Nanobody mutations against a Cystobacter transcobalamin-like domain

The target is a transcobalamin-like C-terminal domain-containing protein from Cystobacter, and the sequence shown may be just one domain of it. Its site brings together a short, alanine-rich helix, a strand and the neighboring loops.

Target sequence: MTAWVATQAAARRTPAIAIKHSGSGAMVYVTGIDGVKNQGGGRDKRNWQLWVNGTYADAGVGAKVLQAGDKVLWKFAPPPPSGS

Starting nanobody: QVQLVESGGGLVRTGGSLRLSCAASGSVSRDDPFKWYRQAPGLQREWIATILPNGITIYASSVEGRFTGSRENEETVYLYLNNLEPEDTAVYYCEVDLVETGESYWGQGTQVTVSS

Co-folded model of the target and the binder:
Amino acid sequence: MTAWVATQAAARRTPAIAIKHSGSGAMVYVTGIDGVKNQGGGRDKRNWQLWVNGTYADAGVGAKVLQAGDKVLWKFAPPPPSGS
Amino acid sequence: QVQLVESGGGLVRTGGSLRLSCAASGSVSRDDPFKWYRQAPGLQREWIATILPNGITIYASSVEGRFTGSRENEETVYLYLNNLEPEDTAVYYCEVDLVETGESYWGQGTQVTVSS
């Protein structure tokens, strides 16, 4: 199960959460969640980030394959520090 | 036709912990996601966590690091609430989404009250 499939399953609630994205398959990129849109590039700009097991994901949402027991978090935040 | 029952709520002090349970009766499979929500008085119902097959869990930013969901079996899930604050006071609900039918079922909720 990819992180994209997992995110779509979480968004299927009552009421449903709108997930905006671009691309398809492995190239999916989340651009907005529940009406909150990515702010774009820049050090102080906040964008939707995928975190898995407390670590910023090493692949895009459509390419990140989840393992049994993985804990997923969506953060709306500025870029994490380099190397962390 | 699934019925859900939440339990484990109660009164706890700030900094305390609780374990909430959600037990399903009826036809639920290991592929059916469970979700946890909460609703404080006068506020909209807030999604907290989704528990997917194979123990995969997804959390809302508001509960980052403090709450943990888990699945005991096909019919039972837990929500561990740690480092509770008065702002966590709410009725906590579970929901199951049946993959095969597209139907969703809700429990009646369990009250969590966090005192200072």

Numbering runs sequentially along each chain, without an antibody scheme. All structures and outcomes here are model predictions, and none has been checked in the laboratory.

At the start, the binder's CDR2 pairs with the backbone of the target strand around V72 and rests against the helix at A6 and A10. Each step is compared with the parent sequence, meaning the best design up to that point.

Q: What does T57I/I58W do in the binder's CDR2?

A: It comes out behind in the prediction. In the parent, T57 forms backbone hydrogen bonds with target D70 and V72, while I58 packs against A10 and V72. The variant cannot be placed confidently. Tryptophan may be too bulky between helix and strand, but the mutations are not tested separately.

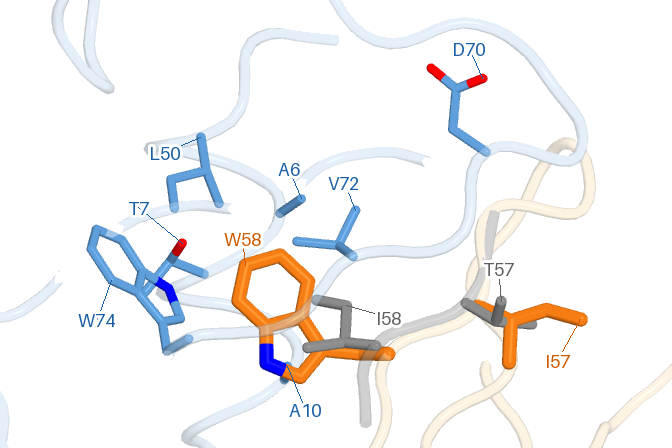
T57I/I58W near target A6, A10, D70 and V72, with old side chains gray, new ones orange and target residues blue. These views use one predicted model apiece and draw its polar contacts as dashes; only those that persist from model to model count as bonds in the text.

Q: How does L52Y, also in CDR2, fare?

A: The prediction puts it behind the parent. Binder L52 lies against A6 on the target helix, and with tyrosine no reliable binding arrangement emerges. A long ring with a polar tip may suit this small nonpolar surface less well.

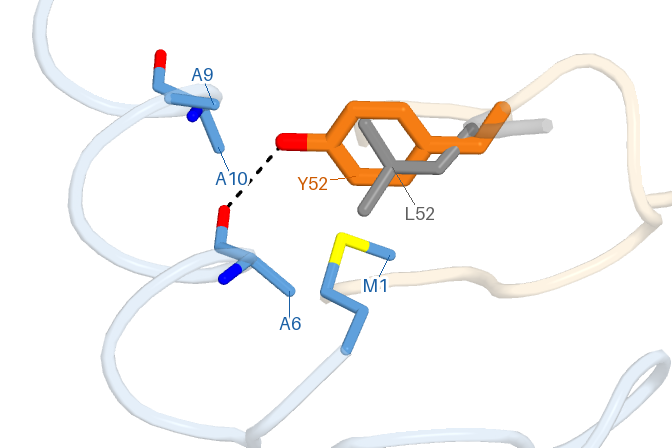
L52Y beside target M1, A6, A9 and A10.

Q: What happens with K35Y in CDR1?

A: This variant comes out behind. Binder K35 donates hydrogen bonds to the backbone of target A9 and R12 and packs on A10. Tyrosine gives up the charge and flexibility, but its placement is too uncertain to show what goes wrong in this parent.

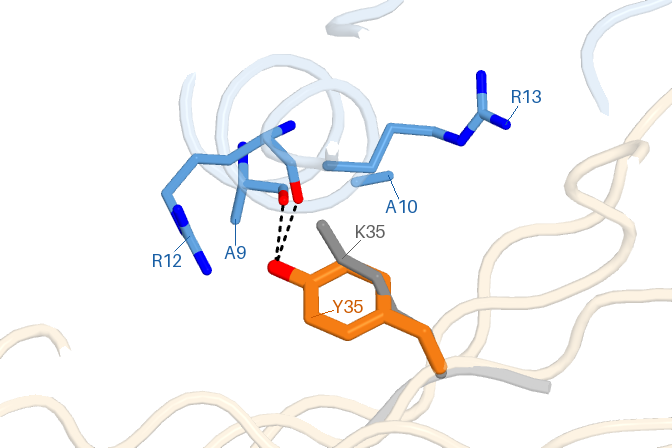
K35Y with target A9, A10, R12 and R13.

Q: What about T57A?

A: It finishes about level, and the parent is kept. Binder T57 holds target D70 and V72 through its backbone, which alanine could also supply. That may explain the tolerance, although the variant's contacts cannot be established.

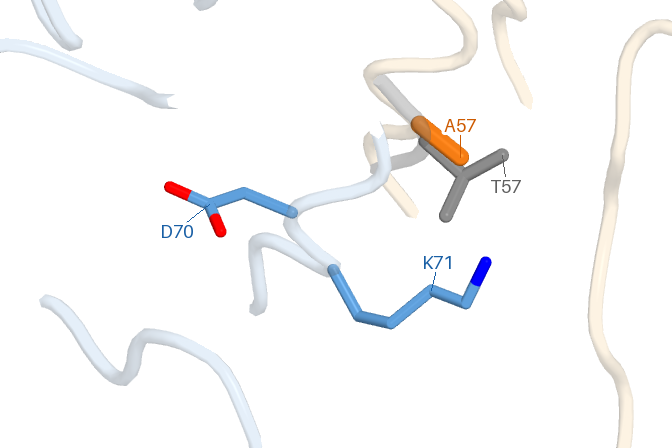
T57A next to target D70 and K71.

Q: What is the effect of reversing the charge with K35D?

A: The design falls behind in the prediction. No dependable model of the complex replaces the lysine's contacts with target A9, A10 and R12. Aspartate is short and cannot donate hydrogen bonds to the backbone carbonyls at the helix end, a plausible disadvantage.

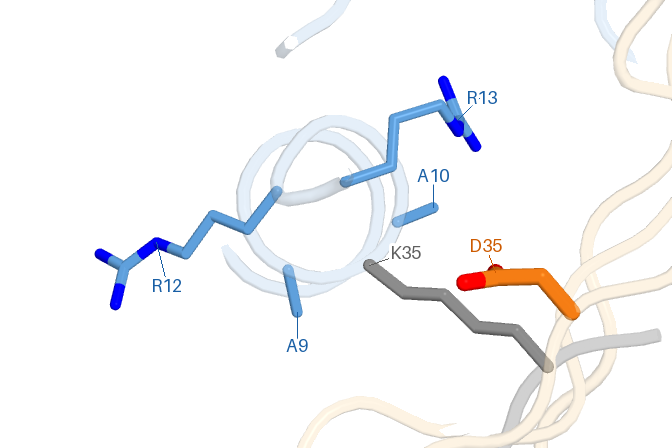
K35D facing target A9, A10, R12 and R13.

Q: How does I56V/Y59L compare?

A: It comes out behind. Binder I56 packs on target L66 and Q67, and Y59 lies along K71 while its backbone bonds to V72. Both mutations shrink a side chain and could reduce packing, but the variant's position is unresolved and either might be responsible.

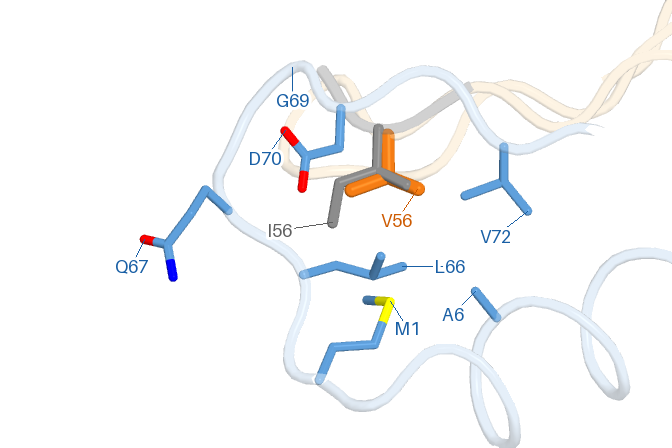
I56V near target L66, Q67, G69 and V72.

Q: What follows from I56L/I58Y?

A: The parent stays ahead of this pair. The binder's isoleucines cover target L66 and Q67 from position 56, and A10 and V72 from position 58. A shifted branch or an added ring could disturb that fit, though the model settles on no clear arrangement.

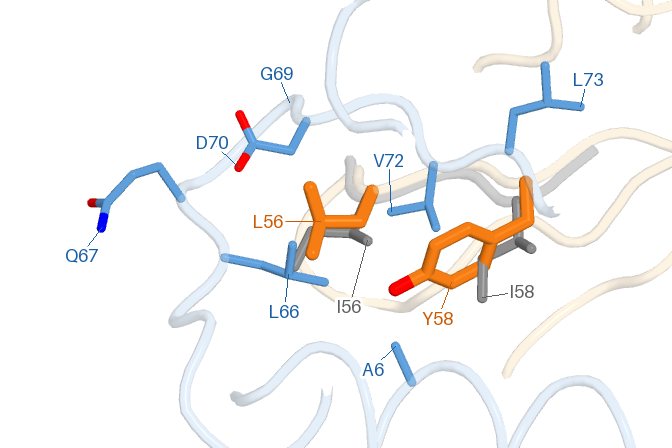
I56L/I58Y, laid onto the parent's pose, near target A6, L66, Q67 and V72.

Q: And L52I/V99F, spanning CDR2 and CDR3?

A: The pair lands behind the parent. Binder L52 touches target A6, whereas V99 has no consistent target contact. With the variant's docking uncertain, the loss could come from reshaping the helix contact or from adding bulk to CDR3.

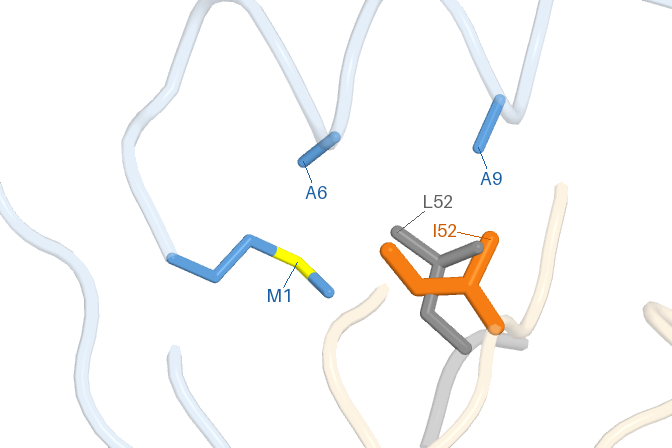
L52I beside target M1, A6 and A9.

Q: What does L52H do?

A: It comes out behind in the prediction, with no trustworthy placement. Histidine, like tyrosine, puts a ring with polar character where leucine meets target A6. Together these results suggest that this spot prefers an aliphatic side chain.

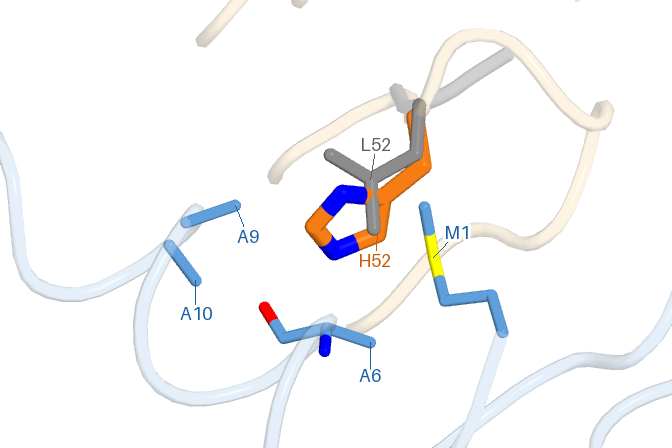
L52H, overlaid on the parent's pose, with target M1, A6, A9 and A10.

Q: How is I58S received?

A: The prediction places it behind. Binder I58 bridges target A10 and V72, and small, polar serine would probably leave that hydrophobic space underfilled. This is an inference, since the variant's own contacts are undetermined.

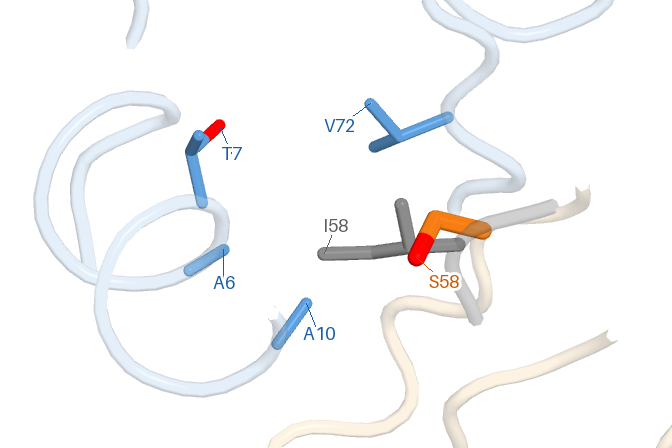
I58S, set on the parent's pose, among target A6, T7, A10 and V72.

Q: What comes of Y59W?

A: It comes out ahead and becomes the parent sequence. Binder W59 keeps the backbone hydrogen bond to target V72, but the tyrosine's packing on K71 is not seen in this model, and binder K35 loses its bond to target A9. These contacts do not explain the gain.

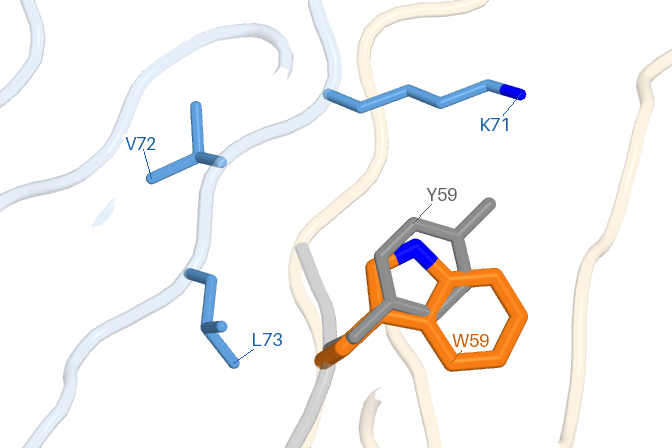
Y59W alongside target K71, V72 and L73.

Q: What happens with P53V/W59Y?

A: This combination falls behind, and its binding geometry is unclear. Binder P53 has no regular target contact, while W59 pairs with target V72. Restoring tyrosine undoes the previous gain, which may be enough to explain the result, although losing proline could also loosen CDR2.

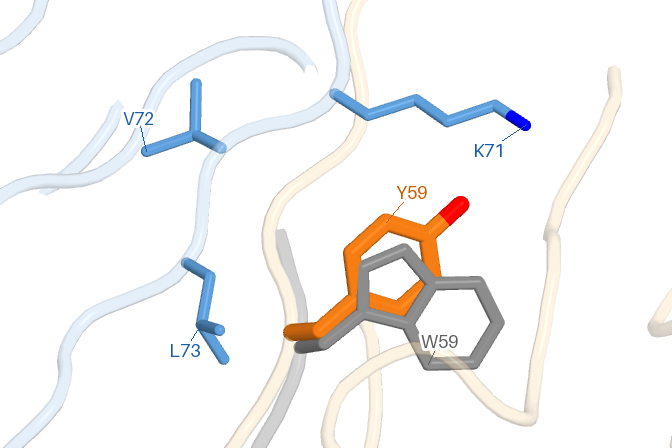
W59Y alongside target K71, V72 and L73.

Q: How does T50N/G55P fare in CDR2?

A: It comes out far behind. Binder T50 packs on target A10, and G55 only grazes G69 and D70. Asparagine adds polarity at the helix, and proline restricts a turn that may need glycine's freedom. Either could be costly, and no credible complex is available to separate them.

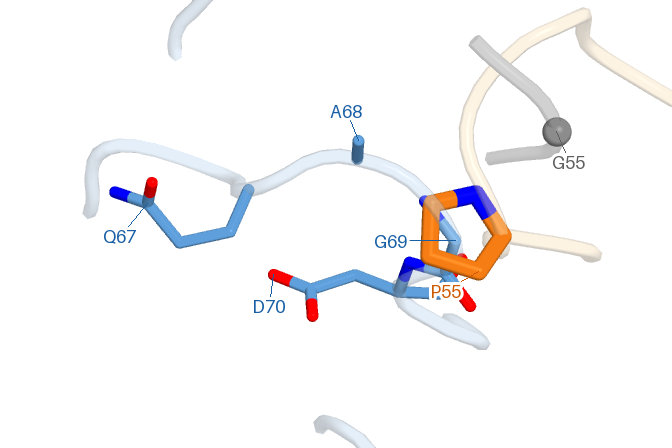
G55P, laid onto the parent's pose, near target Q67, A68, G69 and D70.

Q: What is the result of N54F/I56H?

A: The variant trails the parent by a wide margin. Binder N54 packs on target A68 and bonds to G69 backbone to backbone, while I56 rests on L66. Histidine may be a poor partner for that leucine, but the placement is unreliable and the mutations arrive together.

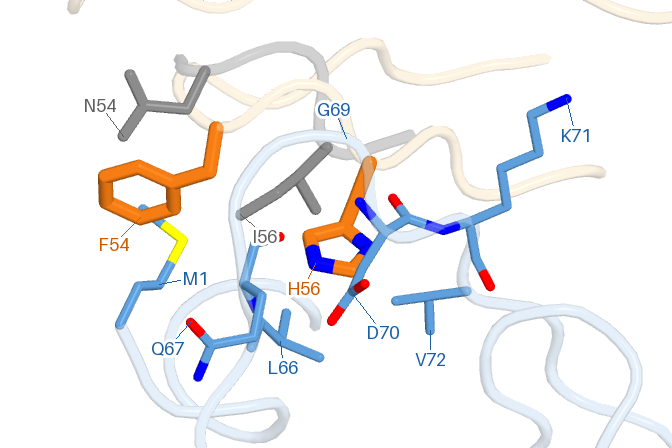
N54F/I56H, overlaid on the parent's pose, near target L66, Q67, G69 and D70.

Q: What does N54W do?

A: It comes out ahead in the prediction and is carried forward with W59. Like asparagine, binder W54 packs on target A68 and keeps the backbone bond to G69. The indole may cover A68 more fully, though its partners are unchanged. A large ring is tolerated here, which points toward I56H as the likelier problem in the previous step.

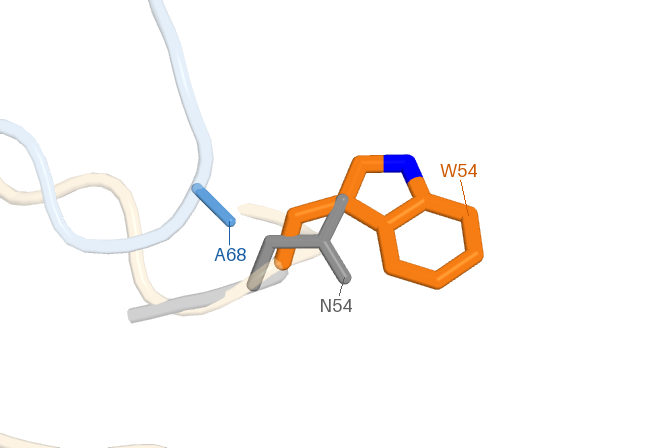
N54W against target A68.

Q: How does T50D/W59L compare?

A: It ends up far behind, without a well-defined complex. In this parent, binder T50 meets target A10, and W59 packs on K71 as well as bonding to V72. Burying a charge against alanine and removing the broad ring are both plausible penalties.

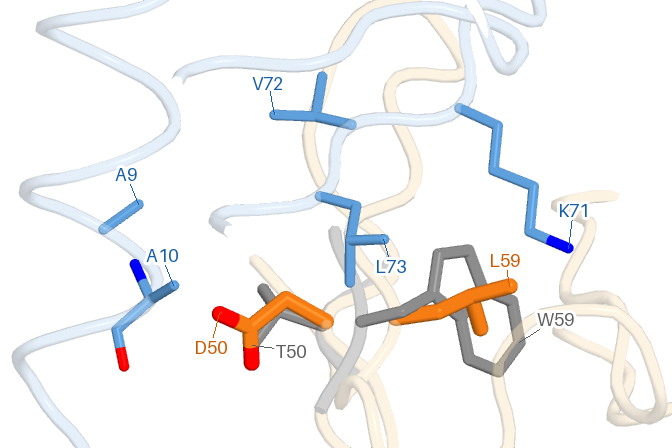
T50D/W59L, set on the parent's pose, with target A9, A10, K71, V72 and L73.

Q: What happens with K35Y/D97S, in CDR1 and CDR3?

A: The pair comes out far ahead and joins the parent sequence. Binder K35 had bonded to the backbone of target R12 and packed on R13; Y35 bonds to the backbone of A9 and packs on A10, R12 and R13. Binder D97 had only brushed R12, and S97 makes no lasting contact. Binder E95 also gains a hydrogen bond to target T14.

K35Y alone fell behind earlier, so its value appears to depend on context. D97S, the tryptophans at 54 and 59, or their combination could make the difference.

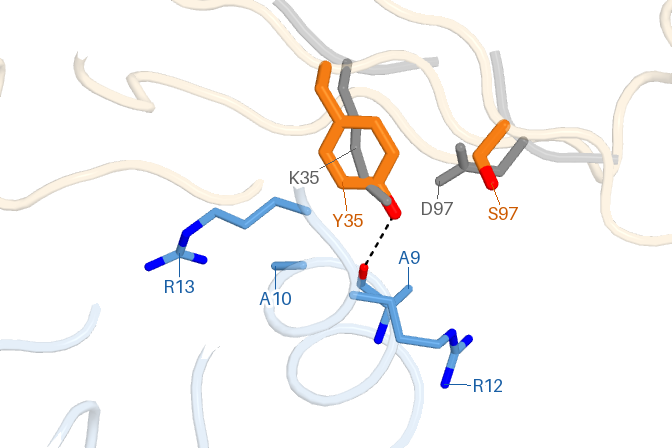
K35Y/D97S with target A9, A10, R12 and R13.

Q: What about Y35E/T50M?

A: The prediction leaves it far behind. Binder Y35 and T50 both touch target A10, with the tyrosine also reaching A9, R12 and R13. Glutamate lacks the ring and the hydrogen-bond donor, and methionine may crowd the helix, but the variant's placement is too doubtful to tell.

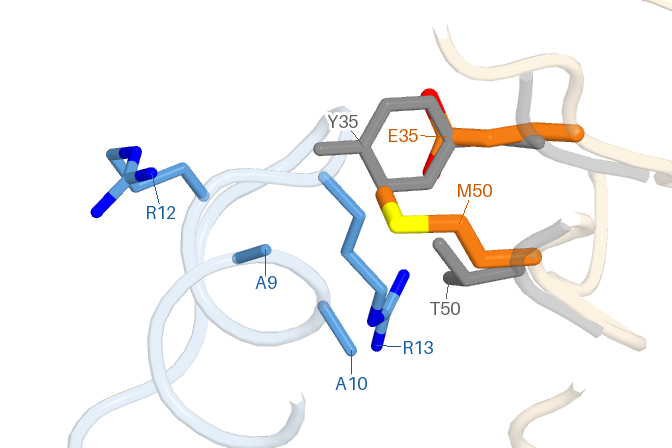
Y35E/T50M facing target A9, A10, R12 and R13.

Q: How does I56L fare on its own?

A: It comes out far behind in the prediction. Binder I56 now packs on target M1, L66 and Q67, and leucine yields no convincing pose. Because these residues have the same size, the result suggests that isoleucine's exact shape matters, either for packing or for supporting the strand pairing.

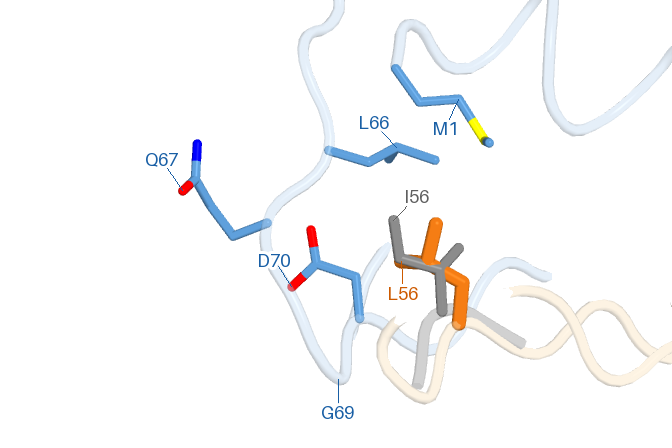
I56L near target M1, L66, Q67, G69 and D70.

The best design overall carries K35Y/N54W/Y59W/D97S. It comes out far ahead of the starting nanobody, and its interface is predicted with confidence.

Final nanobody: QVQLVESGGGLVRTGGSLRLSCAASGSVSRDDPFYWYRQAPGLQREWIATILPWGITIWASSVEGRFTGSRENEETVYLYLNNLEPEDTAVYYCEVSLVETGESYWGQGTQVTVSS

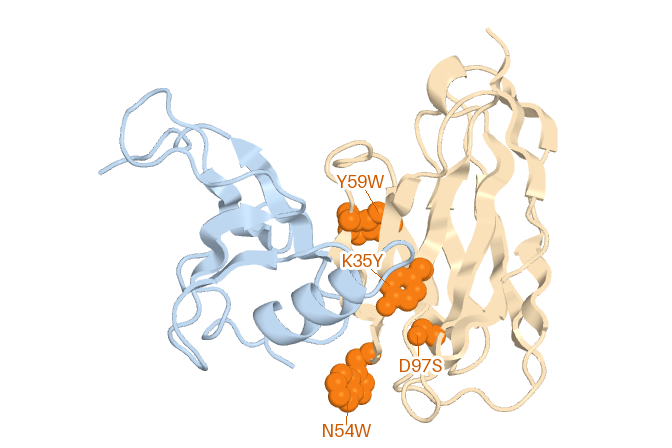
The final complex, with the target pale blue, the binder pale orange and side chains changed from the start as orange spheres.

The predictions favor a binder whose CDR2 backbone pairs with target G69, D70 and V72 through positions 54, 57 and 59. Tryptophan is favored at binder 54, over target A68, and at 59, along K71, while 57 tolerates alanine. Between them, the favored side chains are compact and hydrophobic: I56 against target M1, L66 and Q67, and I58 against A6, A10 and V72. Binder L52 and T50 complete the cover of the helix.

At the helix end, the predictions favor binder Y35 in the company of S97 and the new tryptophans. Around it in the final model, binder W47 packs on target R13, and Y37, E95 and W106 meet T14. At the strand, binder E64 forms a salt bridge with target K75. These supporting residues are never mutated, so their importance is untested.

The predictions argue against tyrosine or histidine at binder 52, serine at 58, aspartate at 35 and even leucine at 56. Large rings at 58, leucine at 59, proline at 55 and replacements of T50 also warrant caution, although each falls behind only alongside another mutation.